Engineer: The target is a DnaJ-domain-containing protein from the fungal family Gloeophyllaceae. The site is a mostly helical surface, and the binder is a nanobody, numbered sequentially rather than by an antibody scheme.

The target sequence: MAMTFYDLLGIPKSATQDEVRLGFKKKALRTHPDKLSPDATPAERKAGETKFRNLHEAFETLSDPAKRRAYDLRLEAAARFLRTGREREFDATYAAAERLKKSAENLNAALEKMNKAKDELNMTVDNMLKSLREANPEWEARRQEALRRRESYSTQTS

The starting nanobody: QVQLVESGGGSVQAGGSLRLSCAASGYTSSIIVMGWFRQAPGKEREGVAALTTDYGIAYYADSVKGRFTVSLDNAKNTVYLQMNSLKPEDTALYYCAAMVSVSGGGVPIRGPDYWGQGTQVTVSA

Here is the predicted structure of the unmutated complex.
């Protein structure tokens, strides 16, 4: 298993934001490039720089609530990925969840189609009414009188 | 739609090495996890290794830890499985698999969304 950002900072996944900050501070003080021996080889210096950079990346990610949520979702996705392939007897539950996901996608697509069709119908009706008004000027005069009788608020009845 | 094509399987003696490749094509930007599964005859399919496409977090089955390495080439949308110190018990049909993100975020309910056809690995004693 690869080391997580929580492992790098020496904190649990349940850590508070204060614990994230303290974890980073504690680790950074021990691994800061200024702590390297004057006798360190170029390879040792590069390893120290990489280690400090990795600590900083972990801190940047975990100290930002939005980035932390995204990171935690990726951890769960990877764990679920590998675990699901291991357990054949849960295939029926997995298949049921897949069917539900597909049904929800189909329903959302159907709702979008219905809304688009509704909008197109409303446009068609509006165009037809406009044409009738243009062909019947006396009809428009009577319509305006009826709207004035309905006070200042006119309802757009279809 | 995502298509996965495995290659690199074959026969090798115990102690040998093989490198499997899995090229992803289609709507690959939606992939969040790629990995490898294997199934020996008469046994349940088991996970071997998984890798996140953004943070590079790798998970391994205990049976392959330290011997197998999963890696990703983002430019080619290709995941690799380097298999070293191979044993006869590693003999199996190896499948590439991918998990894609869902609309609206959230934690995926199910495991892998797409599977390859598999590539055979045979390790002789």
């Amino acid at each position: 298993m690869a080391m997580t950002f929580y492992d790098l900072l020496g904190i649990p996944k349940s850590a508070t934001q204060d614990e994230v900050r303290l974890g980073f501070k504690k680790k950074a003080l021990r691994t800061h490039p200024d702590k390297l021996s004057p006798d360190a080889t170029p390879a040792e210096r590069k390893a120290g720089e990489t280690k400090f950079r990795n600590l900083h990346e972990a801190f940047e990610t975990l100290s930002d609530p939005a980035k932390r949520r995204a990171y935690d979702l990726r951890l769960e996705a990877a764990a679920r990925f590998l675990r699901t392939g291991r357990e054949r007897e849960f295939d029926a539950t997995y298949a049921a969840a897949e069917r539900l996901k597909k049904s929800a996608e189909n329903l959302n697509a159907a709702l979008e189609k219905m809304n688009k069709a509704k909008d197109e119908l409303n446009m068609t009706v509006d165009n037809m009414l406009k044409s009738l008004r243009e062909a019947n000027p006396e009809w428009e005069a009577r319509r305006q009188e009826a709207l004035r009788r309905r006070e200042s608020y006119s309802t757009q009845t279809s | 739609q995502v298509q996965l094509v495995e290659s690199g399987g074959g026969s090798v003696q115990a102690g040998g090495s093989l490198r499997l490749s899995c090229a992803a094509s289609g709507y690959t930007s939606s992939i969040i996890v790629m990995g490898w599964f294997r199934q020996a005859p008469g046994k349940e399919r088991e996970g071997v290794a998984a890798l996140t496409t953004d943070y590079g977090i790798a998970y391994y089955a205990d049976s392959v830890k330290g011997r197998f390495t999963v890696s990703l080439d983002n430019a080619k949308n290709t995941v690799y499985l380097q298999m070293n110190s191979l044993k006869p018990e590693d003999t199996a049909l190896y499948y590439c698999a991918a998990m894609v993100s869902v609309s609206g975020g959230g934690v995926p309910i199910r495991g892998p969304d797409y599977w390859g056809q598999g590539t055979q690995v045979t390790v002789s004693a």

Analyst: Every structure and outcome here is computed, and none is measured.

Engineer: What happens with the binder mutations T to S at position 52, in CDR2, and P to L at position 112, in CDR3?

Analyst: T52 grazes target R74 and A78, while P112 rests against target F81. The mutant is strongly disfavored by the calculation. It has no reliable placement on the target, so contacts cannot explain why. The starting design remains the parent sequence.

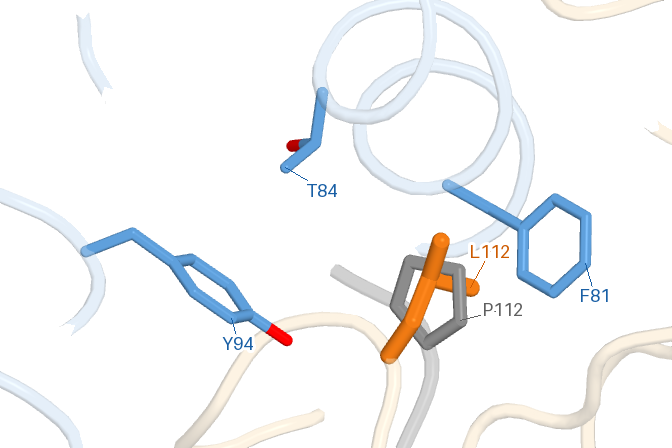
P to L at position 112, overlaid on the earlier pose near target F81 and T84, with the old side chain gray, the new one orange and target residues blue. Each close-up shows one of several predicted models, with close polar atoms joined by dashes; only those that persist from model to model count as bonds in the text.

Engineer: And A to W at position 50, in CDR2, with P to F at position 112?

Analyst: Both original residues touch target F81, and A50 also meets target L82. The calculation disfavors the pair and finds no dependable pose. Two large rings may crowd the space around target F81.

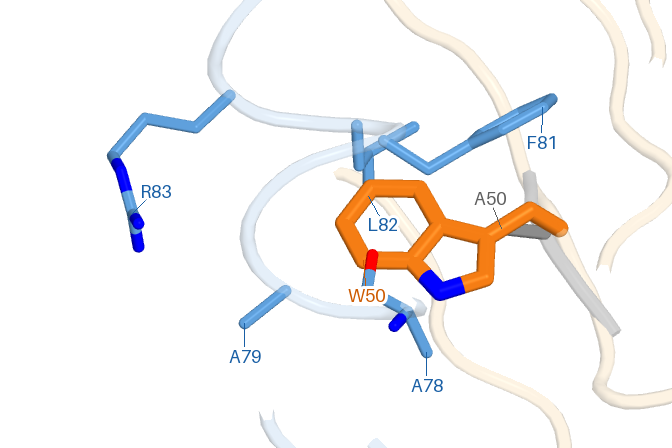
A to W at position 50, overlaid on the earlier pose near target A78, F81 and L82.

Engineer: What about Y to M at position 55, in CDR2, with P to V at position 112?

Analyst: Y55 lies against target F5, Y71 and R74, and P112 against target F81. This mutant is favored and becomes the parent sequence. The binder shifts: M55 keeps only target R74, V112 still meets target F81, and binder I32 and V33 lose contacts. Valine may suit that aromatic neighbor while freeing the backbone from proline's ring, but neither mutation is isolated.

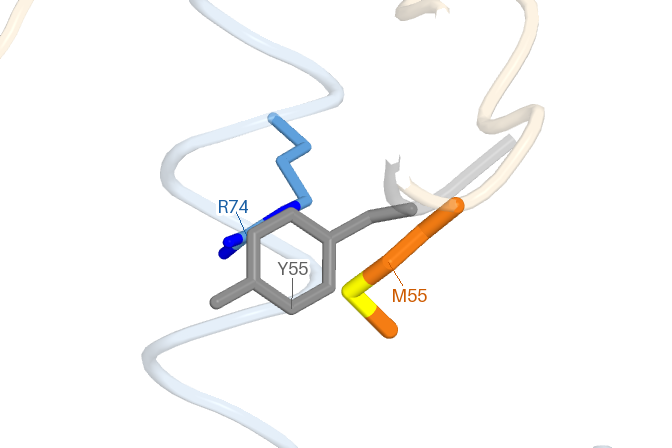
Y to M at position 55 beside target R74, with the old binder overlaid on the new pose.

Engineer: Within CDR2, how do I to S at position 57 and A to S at position 58 fare?

Analyst: I57 contacts target Y71, R74 and L75, and A58 brushes that same leucine. The calculation heavily disfavors this mutant. No trustworthy pose emerges, leaving the cause unclear.

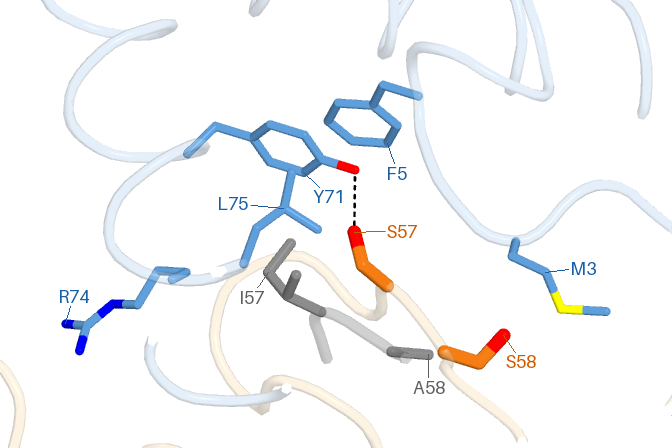
I to S at position 57 and A to S at position 58, near target Y71, R74 and L75.

Engineer: Suppose I to S at position 57 comes with Y to L at position 59?

Analyst: I57 has those same contacts, and Y59 covers target L75, A78 and A79. This combination is favored, so both mutations carry forward. In a shifted pose, S57 hydrogen-bonds to target Y71 and L59 sits on target A78 and A79. Binder I32 and V33 regain their contacts, while M55 leaves target R74. Leucine may fit the small alanines more comfortably, and the effect of S57 seems to depend on its neighbors.

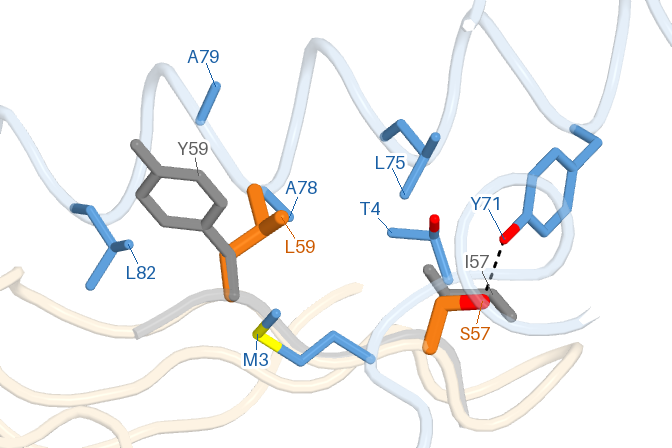
I to S at position 57 and Y to L at position 59 near target Y71, A78 and A79, with the old binder overlaid on the new pose.

Engineer: What of T to V at position 52 with M to Y at position 55?

Analyst: T52 now leans on target R74, and M55 on target F5 and Y71. The calculation favors the mutant, making it the parent sequence. V52 keeps the arginine contact, and Y55 spans all three target residues. Tyrosine's broad ring and valine's nonpolar surface plausibly enclose the arginine's carbon chain together. Since an earlier favored mutant removed Y55, its value may depend on context.

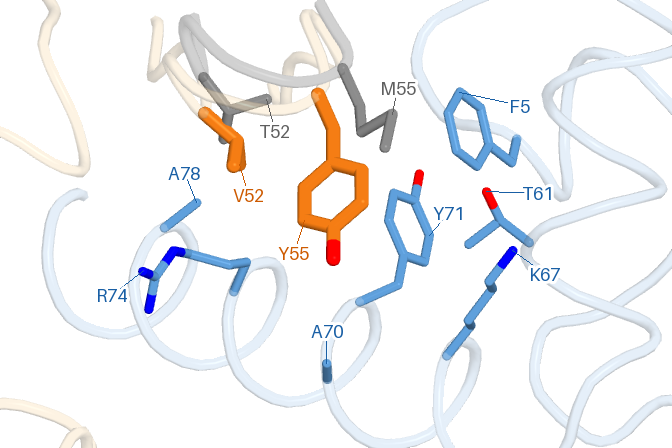
M to Y at position 55 and T to V at position 52, near target F5, Y71 and R74.

Engineer: How about V to I at position 33, in CDR1, and V to S at position 102, in CDR3?

Analyst: V33 touches target A77, A78 and F81, while V102 has no lasting contact. The calculation shows no preference, so the parent sequence stays. I33 keeps the same partners and S102 stays free, suggesting room for one more carbon at position 33. Binder E44 gains a salt bridge to target R88, while V112 loses a backbone hydrogen bond to target T84.

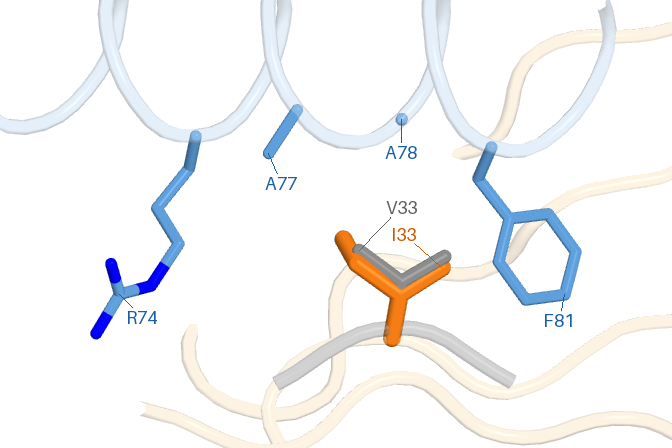
V to I at position 33, beside target A77, A78 and F81.

Engineer: And V to I at position 33 with S to P at position 103?

Analyst: V33 sits on that same patch, and S103 has no steady partner. Again the mutant is neither favored nor disfavored. I33 preserves valine's contacts and P103 adds none, so this part of CDR3 probably contributes little directly.

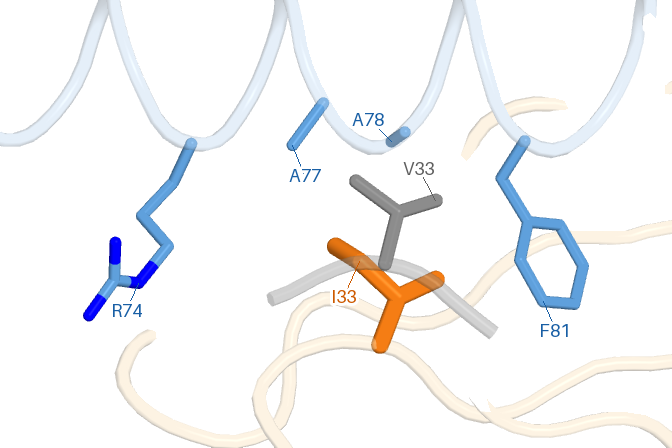
V to I at position 33, with target R74, A77, A78 and F81.

Engineer: What follows from S to D at position 57 and L to T at position 59?

Analyst: S57 hydrogen-bonds to target Y71, and L59 covers target A78 and A79. The pair is strongly disfavored by the calculation. D57 retains the hydrogen bond and adds target L75, but T59 leaves the alanines for target L82. A charge beside leucine could be costly, as could uncovering the alanines.

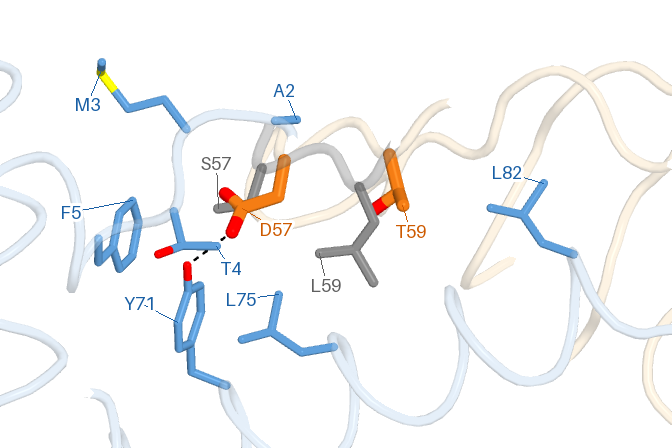
S to D at position 57 and L to T at position 59, near target Y71, L75 and L82.

Engineer: What about Y to V at position 55 with S to T at position 57?

Analyst: Y55 spans target F5, Y71 and R74, and S57 bonds to target Y71. The calculation disfavors this mutant. T57 keeps the bond and adds target T4 and L75, but V55 and binder D54 both lose their packing against target R74. Reduced cover for that arginine is a possible cause.

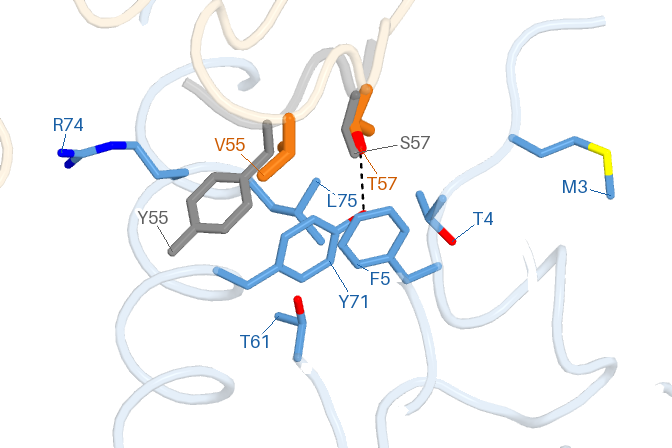
Y to V at position 55 and S to T at position 57, near target F5, Y71 and R74.

Engineer: And A to G at position 50 with R to S at position 110, in CDR3?

Analyst: A50 nestles against target A78, F81 and L82, while R110 skims target T84 and E87. The calculation rates the mutant about level with the parent sequence. G50 makes only faint contact and S110 nothing steady, so neither original side chain appears essential.

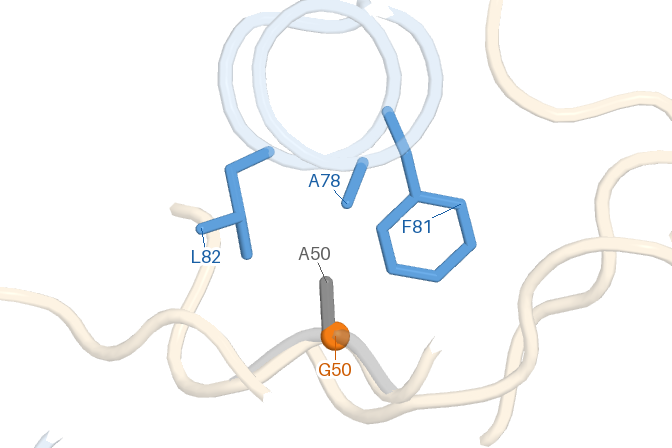
A to G at position 50, beside target A78, F81 and L82.

Engineer: How do V to Y at position 33 and A to W at position 58 fare?

Analyst: V33 meets target A77, A78 and F81, and A58 shares a backbone hydrogen bond with target M3. This mutant is disfavored. Y33 keeps its partners and adds hydrogen bonds to target R74, and W58 keeps the backbone bond. However, binder I32, F37 and A50 each lose some packing, so the added bulk may displace its neighbors.

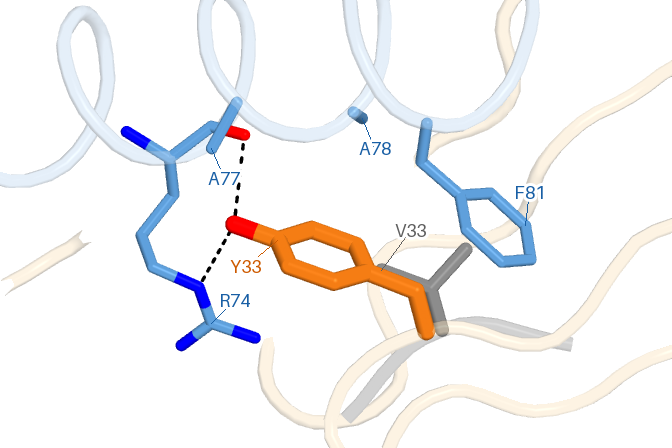
V to Y at position 33 near target R74 and F81, with the old binder overlaid on the new pose.

Engineer: What of Y to F at position 55 and L to F at position 59?

Analyst: Y55 rests on target F5, Y71 and R74, and L59 on target A78 and A79. The calculation disfavors this by a wide margin. F55 adds target T61 and A70, while F59 trades target A79 for L75. Binder S57 loses its hydrogen bond, and V33 and A50 lose target A78. The rings may unseat the surrounding interface despite their new contacts.

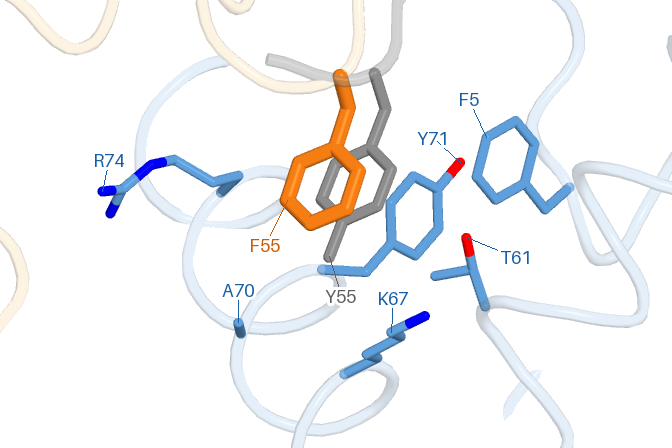
Y to F at position 55, among target F5, T61, A70, Y71 and R74.

Engineer: Consider D to S at position 54, in CDR2, with I to T at position 109, in CDR3.

Analyst: D54 forms a salt bridge with target R74, and the I109 backbone hydrogen-bonds to target R80. The calculation is essentially indifferent. Both replacements only graze their partners, which suggests that neither polar link is decisive.

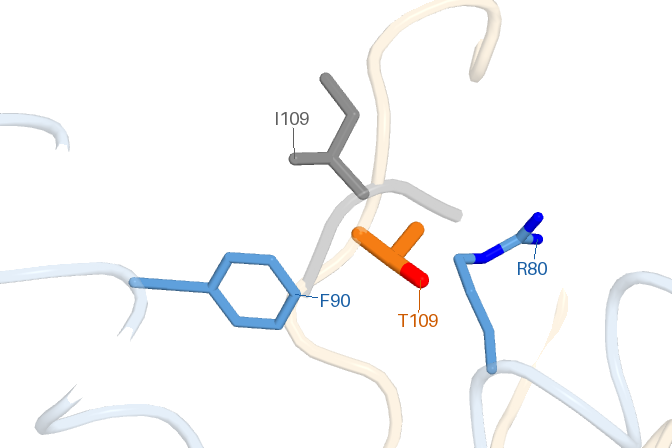
I to T at position 109, near target R80 and F90.

Engineer: And L to F at position 59 with I to G at position 109?

Analyst: L59 covers target A78 and A79, and I109 bonds to target R80. This pair is disfavored by the calculation. G109 keeps the backbone bond, while F59 meets target T4, L75 and A78. Binder A50 again loses target A78, hinting that the ring fits poorly, though glycine's flexibility could also matter.

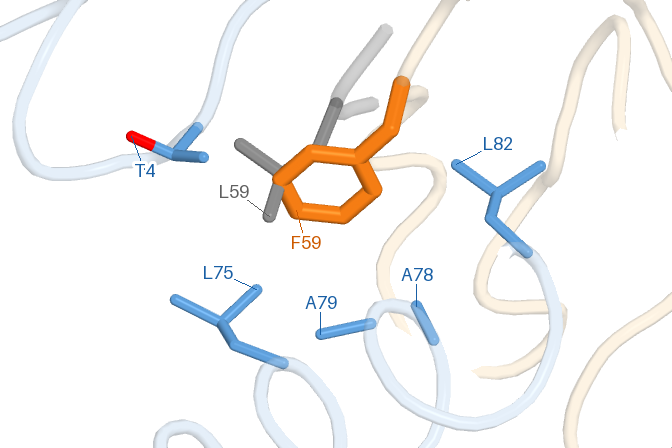
L to F at position 59, near target T4, L75, A78 and A79.

Engineer: In CDR3, what about A to S at position 97 and I to K at position 109?

Analyst: A97 touches target F81, and I109 has its bond to target R80. Neither mutant nor parent sequence is favored. S97 and K109 preserve both interactions, probably because serine is still small and the bond uses the backbone.

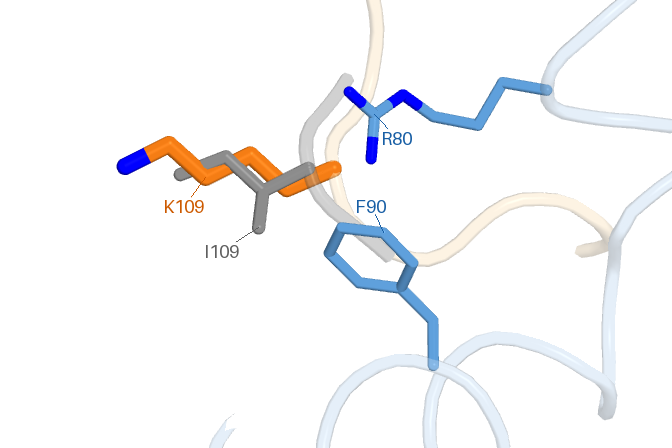
I to K at position 109, near target R80 and F90.

Engineer: How about D to N at position 54 with R to G at position 110?

Analyst: D54 pairs with target R74, while R110 lightly brushes target T84 and E87. The calculation finds little difference. N54 gives up the salt bridge, and G110 gains a backbone hydrogen bond to target R80. Both binder charges again look dispensable.

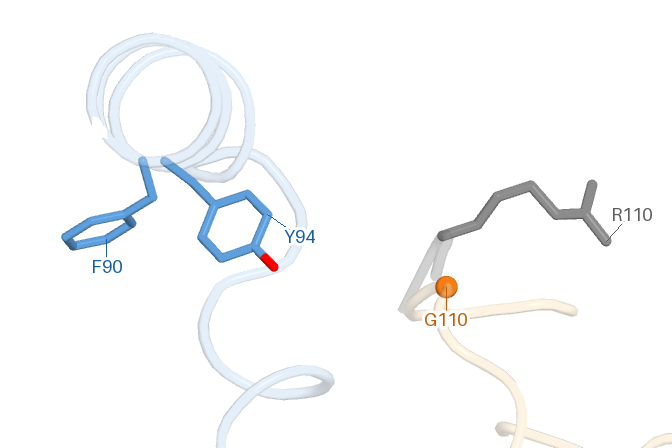
R to G at position 110, near target F90 and Y94.

Engineer: And V to N at position 52 with D to F at position 54?

Analyst: Both original residues press against target R74. The mutant is strongly disfavored, with no credible pose to inspect. Since other mutants tolerate losing the salt bridge, polarity at position 52 or bulk at position 54 is a likelier cause.

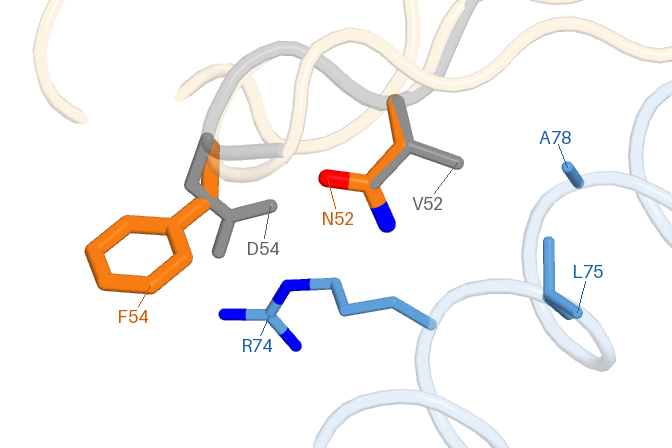
V to N at position 52 and D to F at position 54, overlaid on the earlier pose near target R74, L75 and A78.

Engineer: Which design comes out best overall?

Analyst: It carries T to V at position 52, I to S at position 57, Y to L at position 59 and P to V at position 112, with Y55 restored. The calculation strongly favors it over the start and predicts its interface with confidence.

Its sequence: QVQLVESGGGSVQAGGSLRLSCAASGYTSSIIVMGWFRQAPGKEREGVAALVTDYGSALYADSVKGRFTVSLDNAKNTVYLQMNSLKPEDTALYYCAAMVSVSGGGVPIRGVDYWGQGTQVTVSA

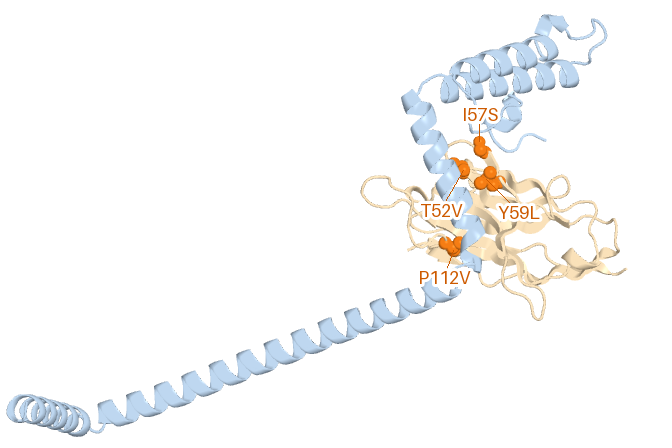
The final complex, with the target pale blue, the binder pale orange and side chains that differ from the start as orange spheres.

Engineer: So what does this target want from a binder?

Analyst: The predictions favor a nonpolar cradle around target F81, formed by binder V33, F37, A50, A97, M99 and V112. Position 33 accepts valine or isoleucine, and positions 50 and 97 accept small residues. In CDR2, they favor valine at 52 against target R74, tyrosine at 55 across target F5, Y71 and R74, serine at 57 bonding to target Y71, and leucine at 59 over target A78 and A79. Backbone hydrogen bonds to target M3, R80 and T84 complete the modelled interface, while binder positions 102, 103, 109 and 110 tolerate change, and 54 needs no charge.

Because the mutations come in pairs, individual blame is uncertain. Still, the predictions favor avoiding large rings at binder positions 33, 50, 54, 58, 59 and 112, serine or asparagine at 52, and aspartate at 57 combined with threonine at 59.